# Reading an interface: a minibinder against HigA

The target is killer suppression protein HigA from Alphaproteobacteria.

Target sequence: MELSFANAAIEKLCSNEREMKRRYGNDGARKLKTRLSELDAADRVGDLAAGNPHQLTGDLAGQYSLRLNGGNRLILAPVPPVPRAEDGSIAWAMVEHVMIMEIGDYHD

Starting minibinder sequence: MSKKVLKEMEEIEKKVKDDKEANKLFKEVEKALKKLENEEDKEILKRMAIANFKGFLKGEKLKLKELVKIILKQ

In silico complex, binder last:
Amino acid sequence: MELSFANAAIEKLCSNEREMKRRYGNDGARKLKTRLSELDAADRVGDLAAGNPHQLTGDLAGQYSLRLNGGNRLILAPVPPVPRAEDGSIAWAMVEHVMIMEIGDYHD
Amino acid sequence: MSKKVLKEMEEIEKKVKDDKEANKLFKEVEKALKKLENEEDKEILKRMAIANFKGFLKGEKLKLKELVKIILKQ
């Protein structure tokens, strides 16, 4: 699917394996690379299976989480206009463009 | 509607007012928000803008092309 990055720091981290290893170690870098490869290969967010993919609630409603190493998460947001069901919920099976909002330690 | 997101947008507006390029981009974000009909989509776009401008406020160069692409889809 199409990926966007919320800022330059996130884009650099996602394109630079040395930076990934520095921030998260060898295991964390491997997991982040795997998640990025899975995102690039999937047509839609609903096709994601690995990393306990799920939507967030509360203050982060409308965002989506993928597990990395330990407490680290990859946080996504669907790029508007967002596909929605009749009940107003996000139709994740139809989401084809996401922004990587945050990468780091996150406790649900 | 998240009161925290609204407050962060207001703080960013104040902090970027003296930077010509950042202020222009902030105004384009506001125009894009007005085009959106869904309030949750507005919330999502606000969070995207906040994440972008927080990098700028920490001294990082603003990634204008990425946010501009998103605004133009609106």

Every structure and every change in binding described here is a computed prediction, not a laboratory measurement.

## 1. N38K

When N38K is introduced, the modelled complex is weaker. This binder loop residue rests against target R84 both before and after the edit, but binder E40 loses its salt bridge to R84, and binder D41 loses its hydrogen bond to the backbone of target V82. A positive charge beside the arginine plausibly unsettles these neighbours. The starting design remains the incumbent.

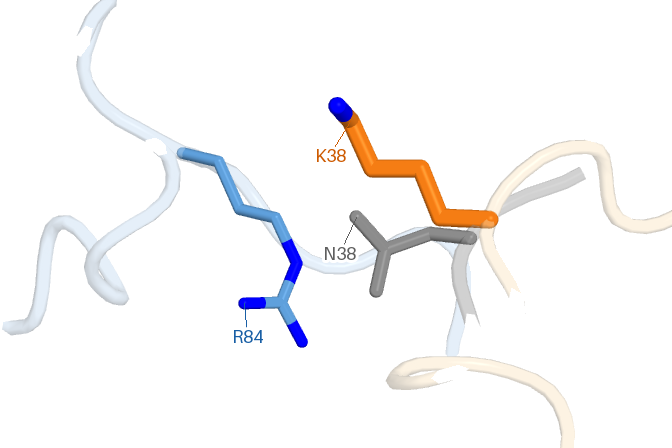
N38K beside target R84, with the old side chain in gray, the new one in orange and the target in blue. Each close-up shows one of several predicted models, with close polar atoms joined by dashes; the text counts only contacts that most of the models share.

## 2. E40S+E66L

The E40S+E66L variant loses predicted strength against the incumbent. In binder helix 3, S40 replaces the salt bridge to target R84 with a hydrogen bond. In helix 4, L66 gives up glutamate's hydrogen bond to target S4 and finds no lasting partner. Binder D41 again lets go of the target V82 backbone. Either edit could be responsible.

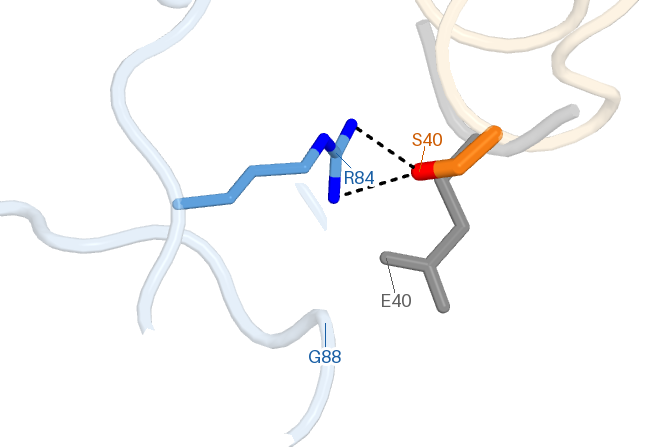
E40S with target R84 and G88.

## 3. M48L+A51K

According to the model, M48L+A51K likely diminishes binding severely. In the incumbent's helix 3, M48 lies across a hydrophobic patch formed by target A77, V79, P80, M99 and M101, while the backbone of A51 hydrogen-bonds to target N7. The variant cannot be placed reliably, so its contacts are unknown. Leucine may lack methionine's reach, lysine may be too long for alanine's place, or both.

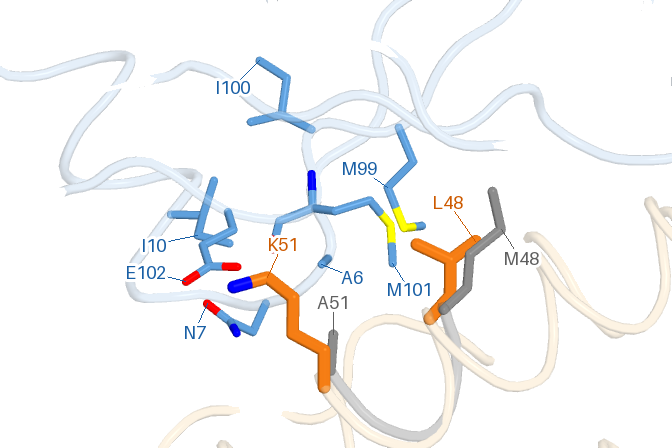
M48L+A51K laid onto the incumbent's pose, near target A6, N7, M99 and M101.

## 4. E40I

The E40I variant is expected to bind far worse. Isoleucine loses glutamate's contact with target R84 and only grazes target A61, G62 and I90. Elsewhere, binder I44 and R47 gain contacts with target G62 and L60, while binder L36 and N38 leave target P80 and R84. A branched, nonpolar side chain seems a poor neighbour for the arginine.

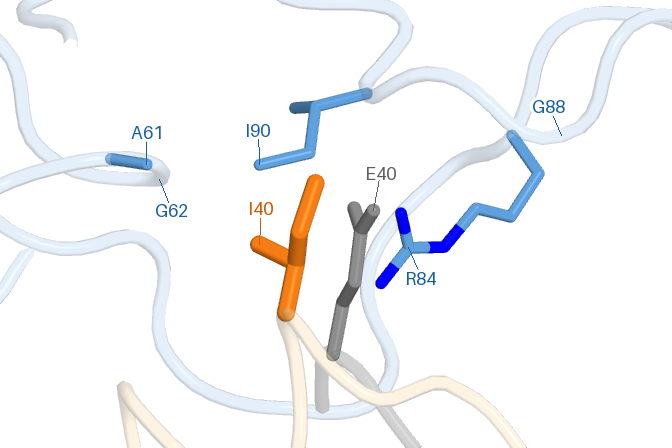
E40I among target A61, G62, R84 and I90.

## 5. N52F

Predicted affinity for the N52F variant goes down. The asparagine in binder helix 3 hydrogen-bonds to the backbone of target A6, whereas phenylalanine only brushes that residue. Binder K63 also loses contact with target N7. This stretch of target backbone probably suits a small polar neighbour better than an aromatic ring.

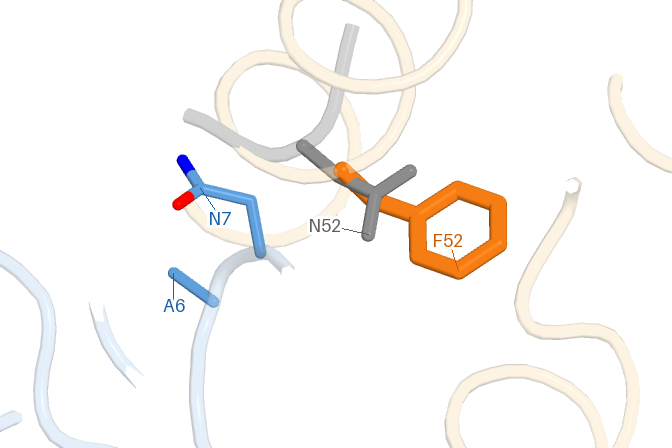
N52F beside target A6 and N7.

## 6. A51W

With A51W, the binder is predicted to hold the target much less firmly. The incumbent's A51 comes close enough to target N7 to form a hydrogen bond through its own backbone, and with tryptophan there is no dependable bound structure. The likely lesson is steric: so close an approach leaves little room for a large ring.

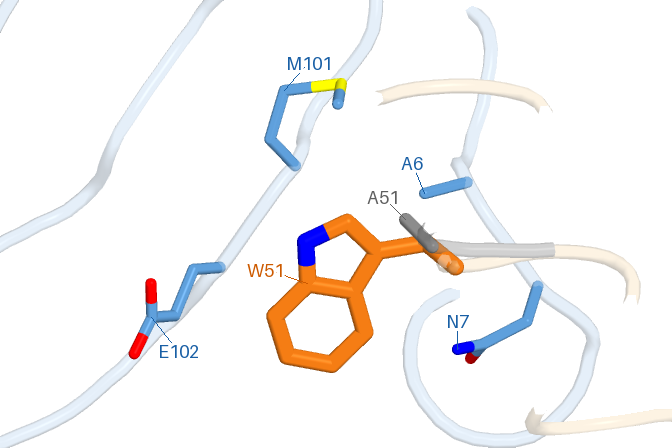
A51W with target A6, N7, M101 and E102.

## 7. D41W+N52L

When D41W+N52L is introduced, the computed complex is far weaker. In the incumbent's helix 3, D41 touches target P80 and V82, hydrogen-bonds to the V82 backbone and forms a salt bridge with target R84. Tryptophan cannot stand in for that carboxylate, and leucine at binder position 52 offers no polar group to target A6. The variant's placement is uncertain, and the two effects cannot be separated.

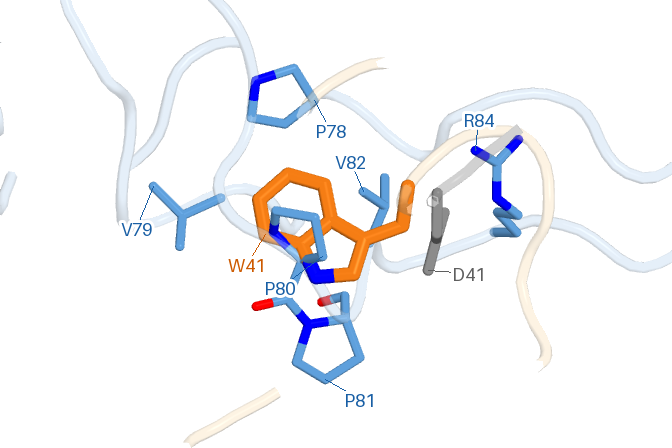
D41W laid onto the incumbent's pose, near target P80, V82 and R84.

## 8. N38W+R47V

The modelled interaction of N38W+R47V loses a great deal of strength against the incumbent. Before the edits, binder N38 touches target R84, and R47 in binder helix 3 hydrogen-bonds to the backbone of target D59. Afterwards, no trustworthy arrangement emerges. Valine's side chain cannot make that bond, and tryptophan may crowd the arginine, but both explanations are inferences.

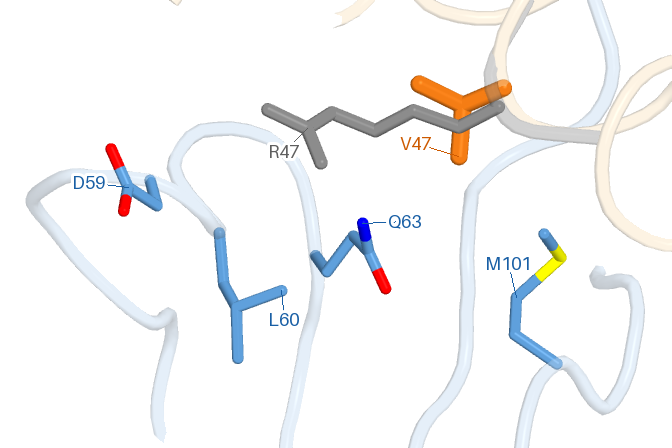
R47V with target D59, L60, Q63 and M101.

## 9. E40S+R47K

The model suggests that E40S+R47K has little effect on binding. Binder K47 keeps the hydrogen bond to the backbone of target D59, as another long, positive side chain might. Binder S40 retains only a glancing contact with target R84, so the salt bridge from position 40 appears dispensable here. This also casts suspicion on E66L in variant 2, without isolating it. The incumbent stays.

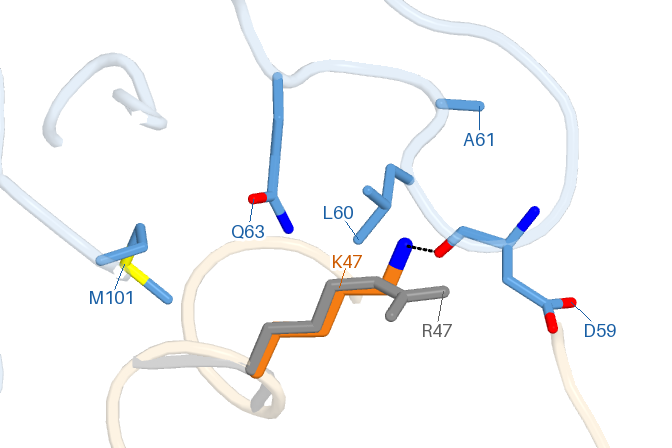
R47K with target D59, L60, A61 and Q63.

## 10. A51D+K61A

The A51D+K61A variant binds far worse in the prediction. The incumbent's A51 sits close to target N7, while its loop residue K61 hardly reaches target A8. The variant has no reliable binding position to inspect. Forcing a charge into the close quarters at binder position 51 is a plausible cause, although K61A may contribute.

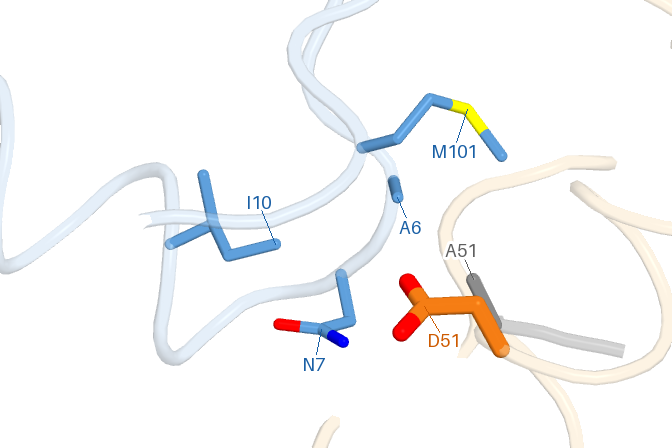
A51D laid onto the incumbent's pose, near target A6, N7, I10 and M101.

## 11. K63L+K65S

Predicted affinity for the K63L+K65S variant goes up. Binder loop residue K63 lies against target N7 and A8 and forms a salt bridge with target E11. Leucine gives up the charge pairing and nestles against N7, A8 and E11 alike. Binder position 65, in helix 4, has no persistent target contact in either form.

Snug nonpolar packing may be worth more here than a salt bridge that competes with water, though an indirect effect of K65S is possible. Both edits are carried forward in the new incumbent.

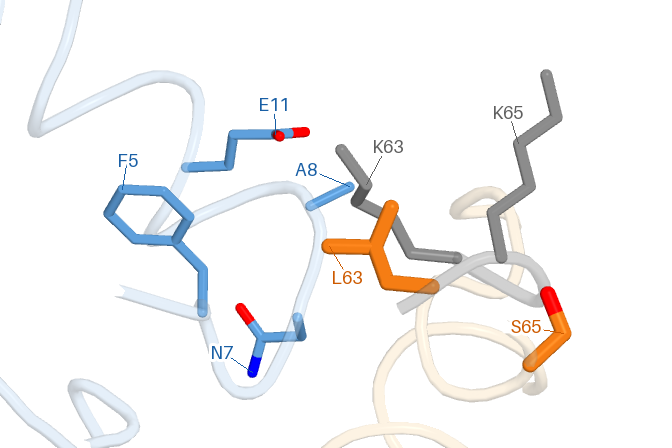
K63L+K65S with target F5, N7, A8 and E11.

## 12. M48F+I71K

With M48F+I71K, the binder is expected to hold the target much less firmly. Binder F48 touches the same target residues as methionine: A77, V79, P80, M99 and M101. In binder helix 4, position 71 shifts from target P80 to H97. These contacts alone do not explain so large a loss. A rigid ring may fit the patch less well than a flexible chain, and the lysine may add its own cost.

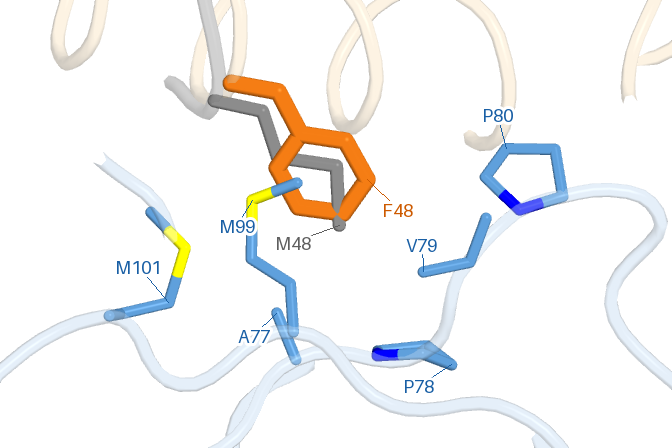
M48F against target A77, V79, P80, M99 and M101.

## 13. D41Y+R47E

When D41Y+R47E is introduced, the predicted complex is much weaker. Tyrosine removes the binder carboxylate that engages target V82 and R84. Glutamate cannot donate arginine's hydrogen bond to the backbone of target D59, and it brings a negative charge toward that acidic residue. Either could be damaging, but the model settles on no credible complex in which to check.

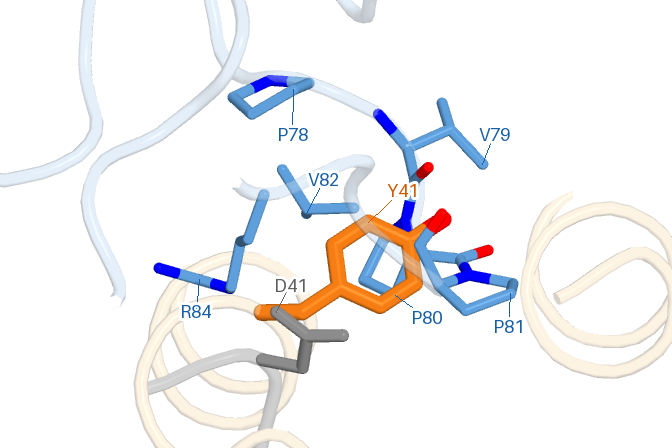
D41Y laid onto the incumbent's pose, near target P80, V82 and R84.

## 14. L33V+N52D

The L33V+N52D variant gains computed strength over the incumbent. Position 33, in binder helix 2, makes no sustained target contact as leucine or valine. Binder D52 keeps a backbone-to-backbone hydrogen bond with target A6 but loses the one made by asparagine's side chain. The contacts do not account for the gain, and neither edit can claim it alone. Both join the incumbent.

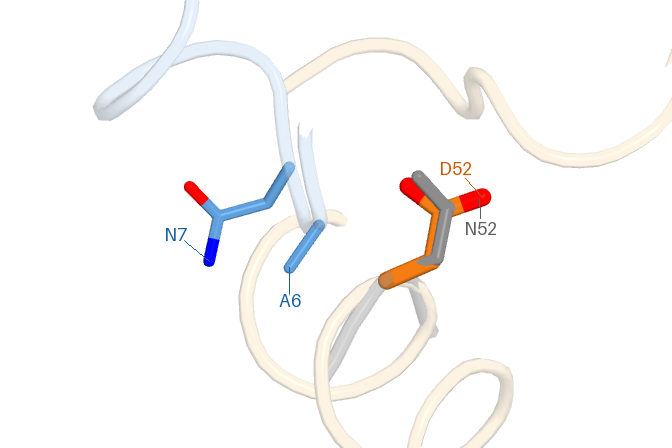
N52D beside target A6 and N7.

## 15. N38D+L63K

According to the model, N38D+L63K likely diminishes binding sharply. Binder D38 adds a salt bridge to target R84, and the restored K63 recovers its bridge to target E11. Meanwhile, binder D41 loses contact with target P80, and binder D52 loses its backbone bond to target A6. Added charge pairs need not improve an interface. The result fits a preference for leucine at position 63, though N38D may share the blame.

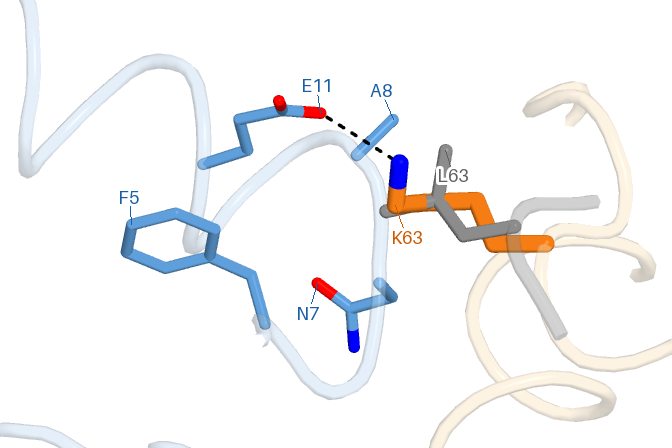
L63K with target F5, N7, A8 and E11.

## 16. I71K

The I71K variant is predicted to bind worse. The incumbent's I71 only skims target P80, whereas lysine forms a salt bridge with target E2 and leans on target H97. These new contacts do not explain the decline; perhaps isoleucine helps seat helix 4. The loss is milder than in variant 12, hinting that M48F did harm there, although the incumbent has since changed.

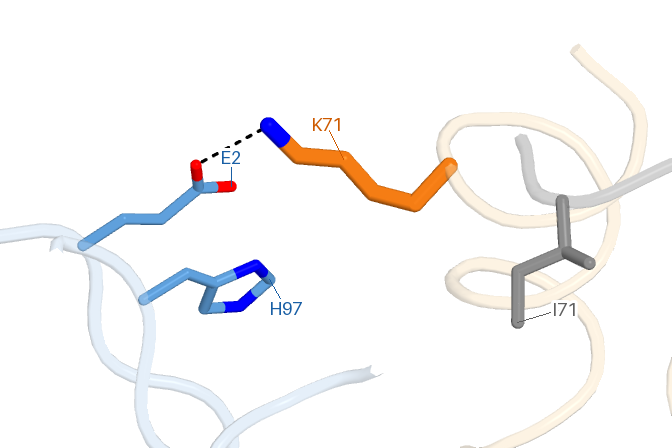
I71K near target E2 and H97, with the old binder laid onto the new pose.

## 17. E40N+L63R

Predicted affinity for the E40N+L63R variant goes down. Binder N40 exchanges the salt bridge for hydrogen bonds to target R84 and the backbone of target A61. Binder R63 pairs with target E11 and still touches N7, but loses leucine's contact with A8. Binder D41 also loses its contact with target P80 and its bond to the V82 backbone. A positive residue at position 63 again accompanies a loss, and again a second edit clouds the cause.

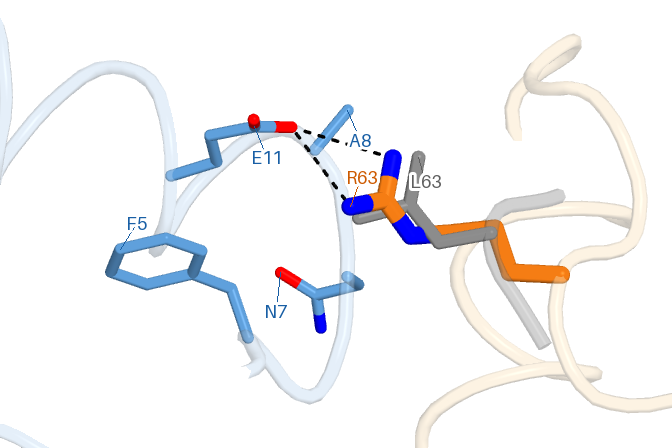
L63R with target F5, N7, A8 and E11.

## 18. E40Q

With E40Q, the modelled binder holds the target more firmly. Glutamine replaces the salt bridge to target R84 with a hydrogen bond and also lies against the arginine, while binder N38 stops packing there. Farther away, target D59 gains a hydrogen bond from binder S2 and a salt bridge from binder R47.

Glutamine keeps glutamate's length and polarity without its charge. Set beside the isoleucine result, this suggests that the site favors a polar side chain but does not need an acid. E40Q is carried forward.

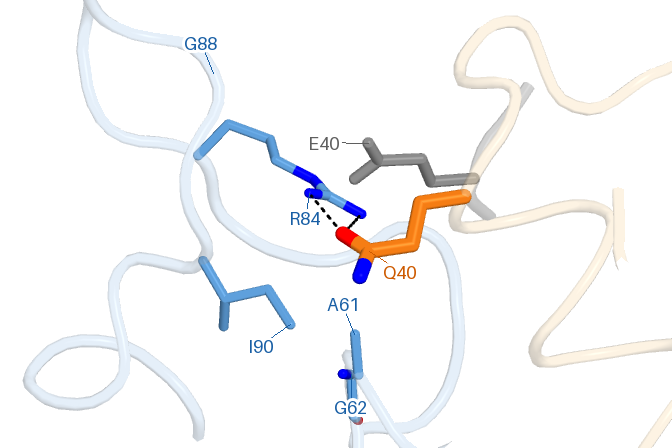
E40Q among target A61, G62, R84 and I90.

## 19. N38W+E60I

When N38W+E60I is introduced, the computed complex is far weaker. In the incumbent's loops, N38 hydrogen-bonds to target R84, while E60 rests on target A8 and A9 and hydrogen-bonds to the A9 backbone. The variant cannot be positioned with confidence. Both edits put hydrophobic groups where polar bonds were made, which may explain the loss. N38W also appears in variant 8, but never alone.

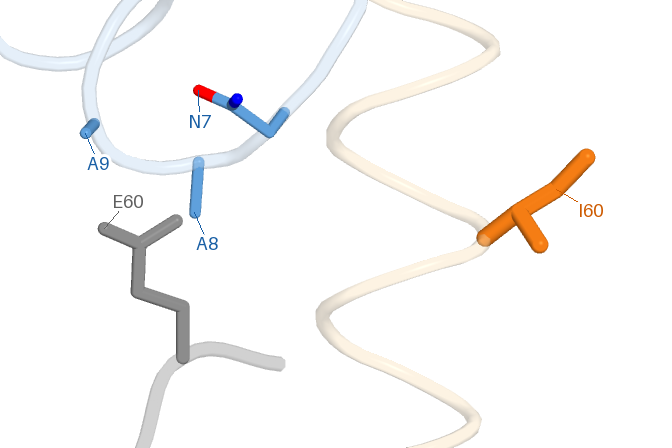
E60I laid onto the incumbent's pose, near target N7, A8 and A9.

## The final design and what HigA favors

The best design overall is variant 18, which carries L33V+E40Q+N52D+K63L+K65S. It is predicted to bind far better than the starting design, and its interface is modelled with confidence.

Final sequence: MSKKVLKEMEEIEKKVKDDKEANKLFKEVEKAVKKLENEQDKEILKRMAIADFKGFLKGEKLLLSELVKIILKQ

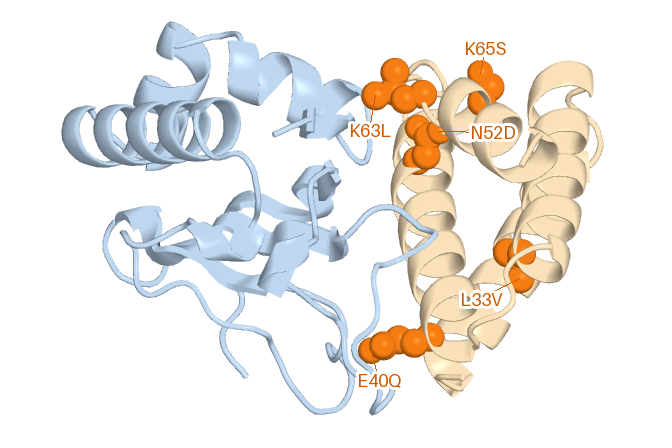
The whole final complex, with the target in pale blue, the binder in pale orange and side chains that differ from the start as orange spheres.

The predictions favor an interface built around binder helix 3. Its flexible M48 covers the hydrophobic patch of target A77, V79, P80, M99 and M101, and its I44 meets target P78 and P80. On the binder, they also favor a short acid at 41 for target V82 and R84, a polar residue at 40 for R84 (glutamine does best), and a long positive donor at 47 for target D59. Evidence for positions 41, 47 and 48 comes from contacts and paired edits only.

Along target residues A6 to E11, the predictions favor a binder with a small alanine at 51, a compact polar residue at 52 and leucine at 63. Binder E60 adds a hydrogen bond to the target backbone there.

Single edits argue against lysine at binder positions 38 and 71, isoleucine at 40, and aromatic bulk at 51 or 52. Paired edits add caution about aromatics at 38, 41 and 48, valine or glutamate at 47, and positive charge at 63. Across this surface, the predictions appear to reward close fit and well-placed polar groups more consistently than extra salt bridges.